Antibody Recognition of a DUF4258 Domain-Containing Protein from Desulfurococcaceae

The target is a DUF4258 domain-containing protein from Desulfurococcaceae, and the binder is an antibody Fv with a heavy and a light chain.

Target sequence: MKIRYTLHALERIHQRGIAKELVEECIRNPDRDEKLEYAHRCIKKLNDMVLIVIYRKDNDSIMILTAFKSTKSINIYRIAAFTY

Starting antibody, heavy then light chain: VH: QVQLTESGPGLVAPSQSLSITCTVSGFSLTSSTVHWVRQPPGKGLEWLVVISPSGIKLYNSALKSRLSISKDNSKSQVFLKMNSLQTDDTAMYYCAREDESDYWGQGTTLTVSS VL: DIELTQSPATLSVTPGDSVSLSCRASQSVFNYLHWYQQKSHESPRLLIKYASQSVSGIPSRFSGSGSGTDFTLSINSVETEDFGMYFCQQSSFESYTFGGGTKLEIK

Residues are numbered sequentially along each chain as shown. Every structure and every effect described here is computed, not measured: the effects rest on how a structure prediction model scored the interface.

The first trial paired two heavy-chain mutations, P53V in CDR-H2 and E98Q in CDR-H3. The calculation was neutral, and the incumbent stayed. Heavy P53 had packed against target E11, while V53 only grazed it. Heavy E98 touched target L7 lightly, and Q98 did the same. Valine is also small and nonpolar, which may be why so little changed.

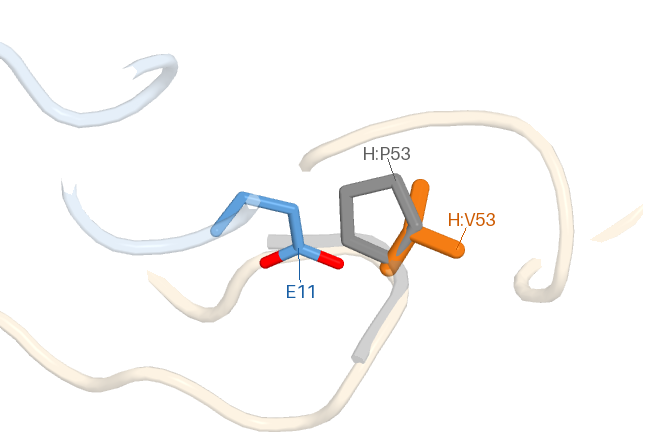
Close-up of heavy P53V near target E11, with the old side chain gray, the new one orange and the target blue. Only one of the repeated predictions is pictured each time, with dashes for its possible hydrogen bonds; the text counts only contacts that most of the models share.

The second trial joined heavy T33S in CDR-H1 to light S28T in CDR-L1. The pair was favored by the calculation and became the new incumbent. Light S28 already hydrogen-bonded to target D58 and packed on it, and T28 kept both contacts. Heavy residue 33 stayed at the fringe of target L7. Elsewhere, light E94 gained a backbone-to-backbone hydrogen bond with target Y5, while light Q27 lost its hydrogen bond to target R4. Threonine keeps the hydroxyl and adds a methyl group, which may suit the spot beside D58, but the two mutations were not separated.

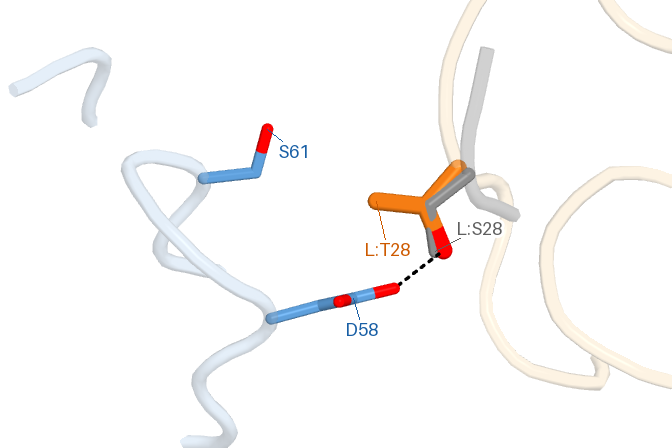
Close-up of light S28T with target D58 and S61.

Next came heavy V50K in CDR-H2 with light Y32E in CDR-L1. This pair was strongly disfavored, so the incumbent was kept. Light Y32 had packed on target T6 and M63; E32 held only M63. Heavy K50 still packed on target L7, as V50 had. Light E94 also lost its contacts with target Y5, although light Q27 and T28 now hydrogen-bonded to target R4. A likely reason is that both mutations put a charge where an uncharged side chain had met nonpolar target surface.

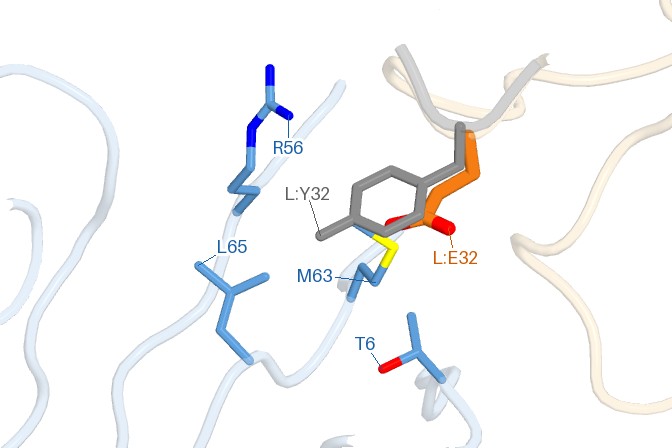
Close-up of light Y32E with target T6, R56, M63 and L65.

The fourth trial tested heavy S52N in CDR-H2 together with light F93G in CDR-L3. It made no real difference to the prediction, and the incumbent remained. Heavy S52 had packed on target L7 and hydrogen-bonded to target E11; N52 kept only the packing. Light F93 had packed on target R4, a contact that G93, with no side chain, reduced to a light touch. Heavy S54 shifted too, exchanging its backbone hydrogen bond to E11 for packing there and a hydrogen bond to target Q15. These new contacts may have offset the losses.

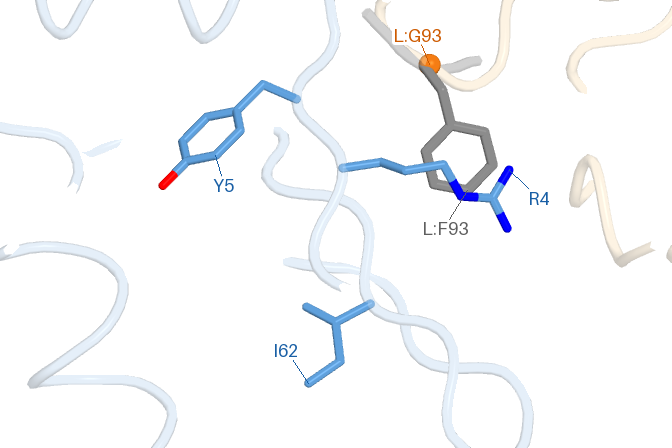
Close-up of light F93G with target R4, Y5 and I62.

Heavy S52K and light S92D, in CDR-H2 and CDR-L3, formed the fifth trial. They were predicted to weaken binding greatly, and the incumbent held. Heavy S52 had made the contacts with L7 and E11 described above, and light S92 had lightly touched target Y5, T6 and M63. The model did not settle on a trustworthy arrangement for the mutated pair, so no new contacts can be read. Replacing a small polar serine with a charged side chain at both positions is a plausible cause, but which one mattered more is unknown.

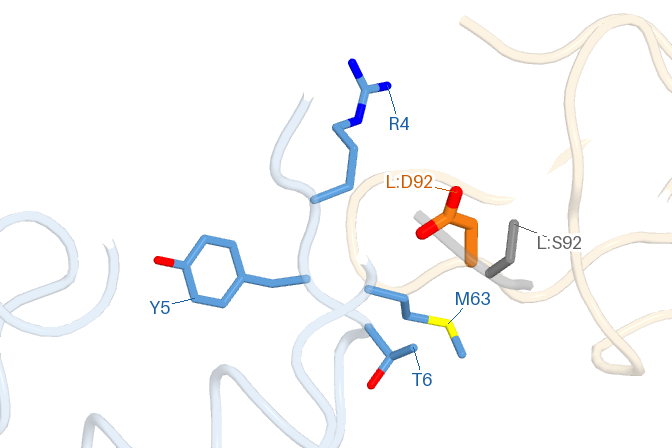
Close-up of light S92D, laid onto the earlier design's pose, with target R4, Y5, T6 and M63.

The sixth trial changed two neighbors in CDR-L3, light S92F and light F93L. The calculation strongly disfavored them, leaving the incumbent in place. Light F92 packed on target M63, which S92 had merely brushed, and L93 still packed on target R4 as F93 had. The costs appeared nearby: light F30 lost its packing on M63, and light E94 lost both its packing and its backbone hydrogen bond with Y5. The bulky F92 may have displaced F30 from M63.

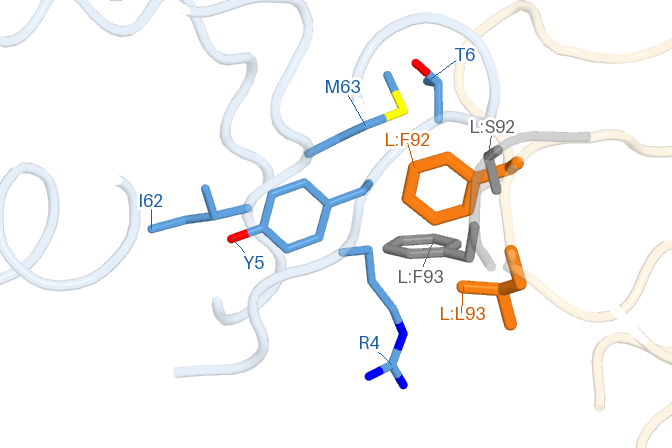
Close-up of light S92F and F93L with target R4, Y5, T6, I62 and M63.

In the seventh trial, heavy P53Y in CDR-H2 was combined with light S92M in CDR-L3. Binding was predicted to be far weaker, and the incumbent was retained. On paper both new side chains gained contacts: heavy Y53 packed on target E11 and hydrogen-bonded to target Q15, and light M92 packed on target M63. Yet heavy S54 lost its backbone hydrogen bond to E11, and light E94 again lost its contacts with Y5. Larger side chains may have disturbed their neighbors at either site.

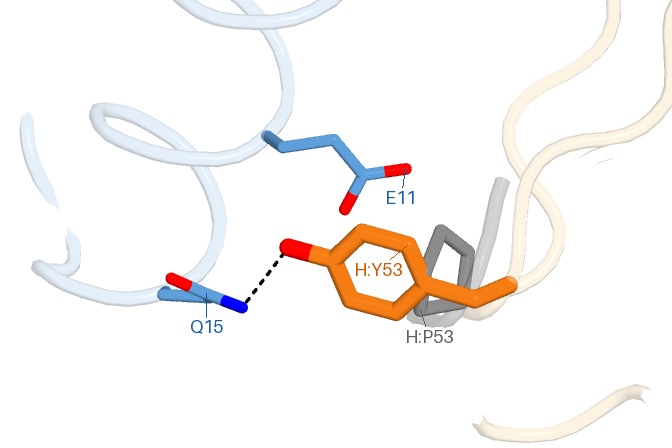
Close-up of heavy P53Y with target E11 and Q15.

Trial eight put heavy S52V in CDR-H2 alongside light F30Y in CDR-L1. The result was strongly disfavored, and the incumbent did not change. Heavy S52 had supplied the hydrogen bond to target E11, which valine's side chain cannot make. Light F30 had packed across target R56, K57, D58 and M63, and tyrosine adds a polar hydroxyl to that ring. As in the fifth trial, the model gave no dependable arrangement, so neither mutation can be singled out.

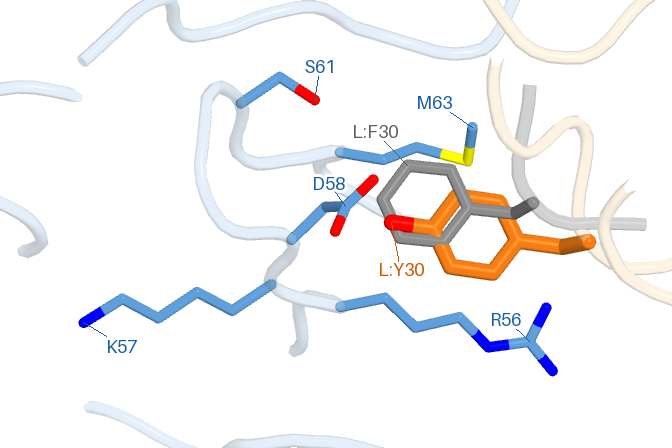
Close-up of light F30Y with target R56, K57, D58, S61 and M63.

Trial nine made two changes in CDR-L3, light S92N and light E94D. The calculation disfavored the pair, though less severely than the last few, and the incumbent stood. Light E94 had packed on target Y5 and L10, shared a backbone hydrogen bond with Y5 and formed a salt bridge with target K20. D94 only skimmed Y5. Light N92 kept faint contact with Y5 and T6 but not with M63. Aspartate carries the same charge on a shorter side chain, which may explain the lost reach.

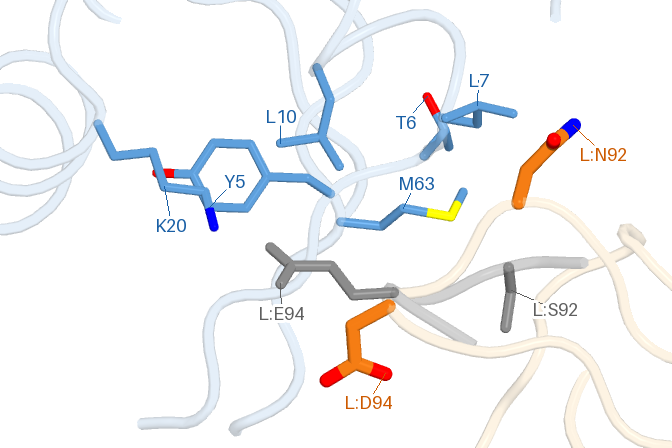
Close-up of light S92N and E94D with target Y5, T6, L7, L10, K20 and M63.

The tenth trial coupled light V55L in CDR-L2 with light F93M in CDR-L3. Together they were predicted to strengthen binding, and they entered the incumbent. Light residue 55 had no steady contact with the target before or after. Light M93 packed on target R4, just as F93 had. Around it, light S92 and the backbone of light T28 gained hydrogen bonds to R4, and light F30 added packing on target S61, while light E94 gave up its contacts with Y5. The extra contacts with R4 may have contributed.

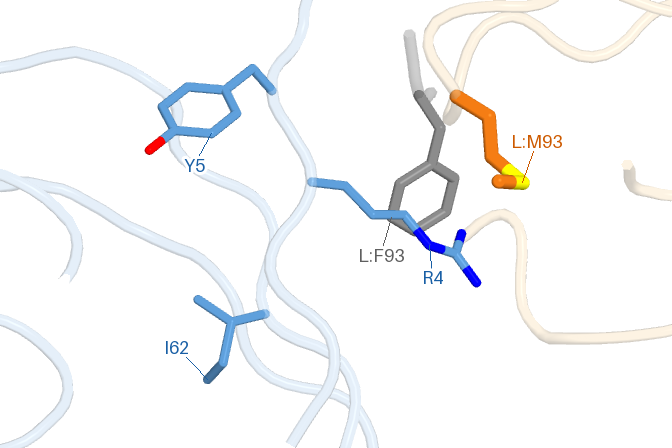
Close-up of light F93M with target R4, Y5 and I62.

The eleventh trial turned to heavy K57E in CDR-H2 and heavy E98D in CDR-H3. The calculation scored it level with the incumbent, which was kept. Heavy residue 57 had no steady target contact with either side chain. Heavy E98 had only grazed target L7, and D98 lost even that, while heavy D99 began to pack on L7. With so little contact at stake, a flat result is unsurprising.

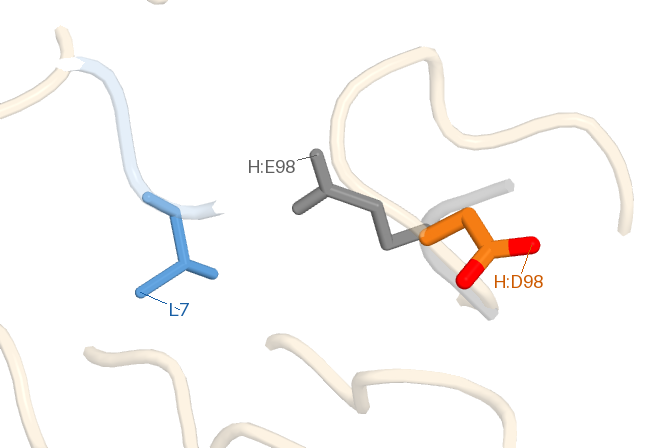
Close-up of heavy E98D with target L7.

Heavy V50I in CDR-H2 and heavy E98R in CDR-H3 came next. Predicted binding was essentially unchanged, so the incumbent stayed. Heavy I50 packed on target L7 as V50 had, which fits the swap of one nonpolar side chain for another. Heavy R98 made no steady contact, and light E94 lost its packing on target L10.

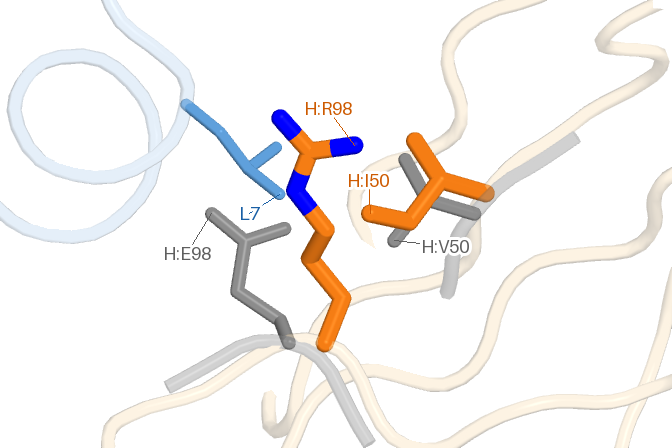
Close-up of heavy V50I and E98R with target L7.

Trial thirteen altered two adjacent CDR-L3 residues, light E94I and light S95E. The calculation favored the change, and it became part of the incumbent. The contacts do not explain why. Light E94 had packed on target L10 and formed a salt bridge with target K20, whereas I94 only touched Y5. Light residue 95 reached nothing steadily in either form, and heavy I56 and L58 both lost packing on target L7.

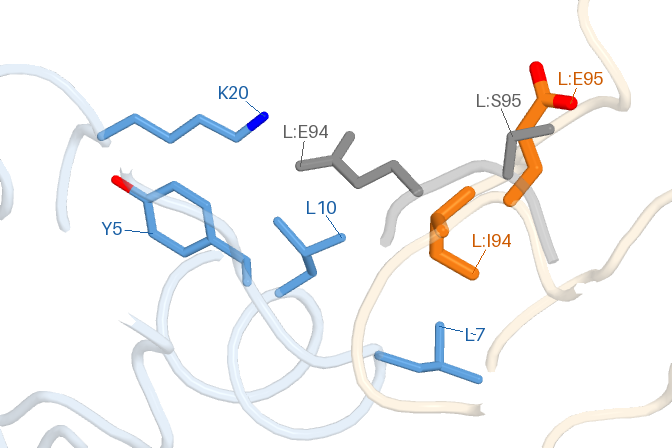
Close-up of light E94I and S95E with target Y5, L7, L10 and K20.

The fourteenth trial brought together heavy P53H in CDR-H2 and light N31Q in CDR-L1. It was strongly disfavored, and the incumbent survived. The direct contacts looked sound: heavy H53 packed on target E11 and added a hydrogen bond to it, and light Q31 kept N31's hydrogen bond to target R56. Losses lay alongside, where heavy I56 no longer packed on target L10 and light F30 no longer packed on S61. The larger side chains may have shifted these neighbors.

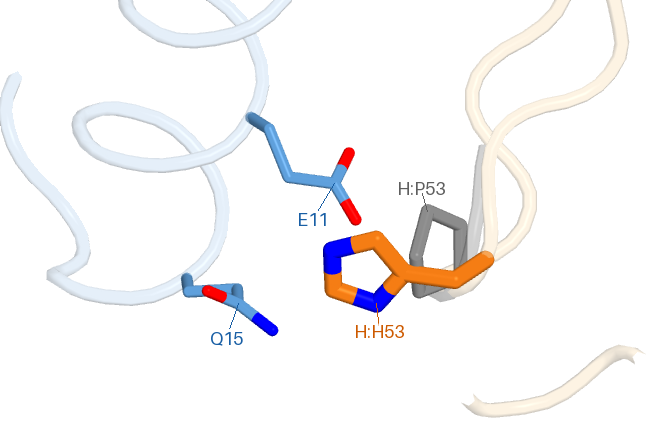
Close-up of heavy P53H with target E11 and Q15.

The fifteenth trial matched heavy S52T in CDR-H2 with light I94L in CDR-L3. The prediction barely moved, and the incumbent was left as it was. Heavy T52 kept the hydrogen bond to target E11 and also packed on target L7; light L94 packed on L7 too. Threonine retains serine's hydroxyl, consistent with the preserved bond, but the added packing brought no predicted gain.

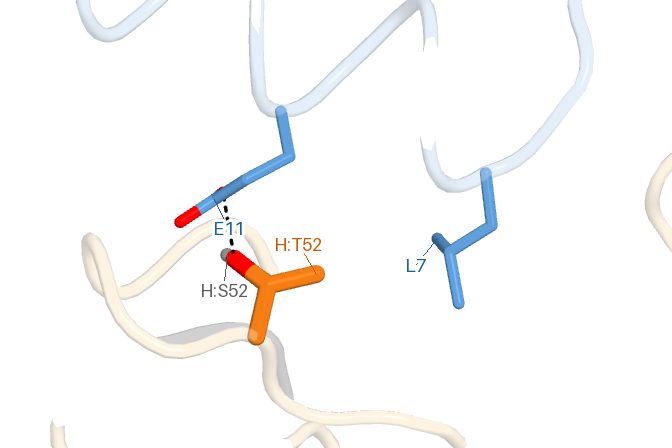
Close-up of heavy S52T with target L7 and E11.

The best design overall was therefore the incumbent from trial thirteen, carrying heavy T33S and light S28T/V55L/F93M/E94I/S95E. The calculation strongly favored it over the starting antibody.

Final antibody, heavy then light chain: VH: QVQLTESGPGLVAPSQSLSITCTVSGFSLTSSSVHWVRQPPGKGLEWLVVISPSGIKLYNSALKSRLSISKDNSKSQVFLKMNSLQTDDTAMYYCAREDESDYWGQGTTLTVSS VL: DIELTQSPATLSVTPGDSVSLSCRASQTVFNYLHWYQQKSHESPRLLIKYASQSLSGIPSRFSGSGSGTDFTLSINSVETEDFGMYFCQQSSMIEYTFGGGTKLEIK

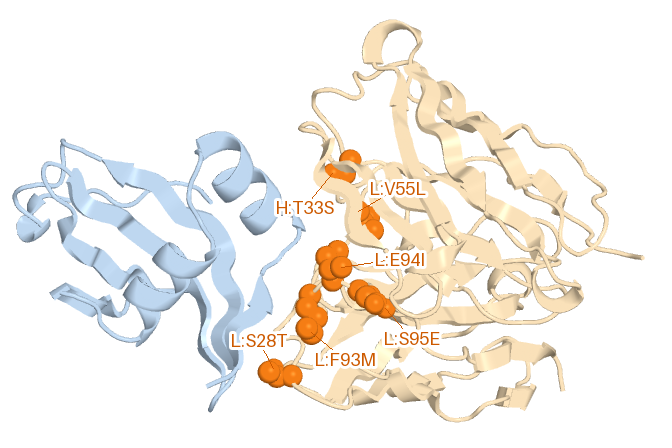
The whole final complex, with the target pale blue, the antibody pale orange and the side chains that differ from the start shown as orange spheres.

The predictions favor a binder that meets this target on two fronts. The heavy chain's CDR-H2 covers target L7, L10, E11 and H14. Position 50 should be nonpolar, since isoleucine was tolerated, while lysine appeared in a failing pair. Position 52 suits a small polar side chain: asparagine and threonine were neutral, whereas lysine and valine came in strongly disfavored pairs. Position 53 is best kept compact, because valine was neutral but tyrosine and histidine fared badly in their pairs despite gaining contacts. Heavy S54 and I56, never mutated, supply hydrogen bonds to E11 and packing on L10 and H14.

The light chain covers target R4, T6, R56, K57, D58, S61 and M63. Threonine at 28, an aromatic ring without a hydroxyl at 30, asparagine at 31 and tyrosine at 32 are the predicted preferences, each drawn from a single paired trial. Position 92 should stay serine, as aspartate, phenylalanine, methionine and asparagine all came in losing pairs. At 93, methionine appeared in a favored pair and glycine in a neutral one, so bulk there seems optional. At 94, isoleucine or leucine is acceptable, and the salt bridge to K20 looks dispensable.

What to avoid, then, is new charge or bulk at tightly fitted positions, and trust in contact counts alone. Heavy position 98 accepted glutamine, aspartate and arginine without predicted effect, so it offers room for change. Because every trial joined two mutations, all these lessons remain provisional until each is tested alone.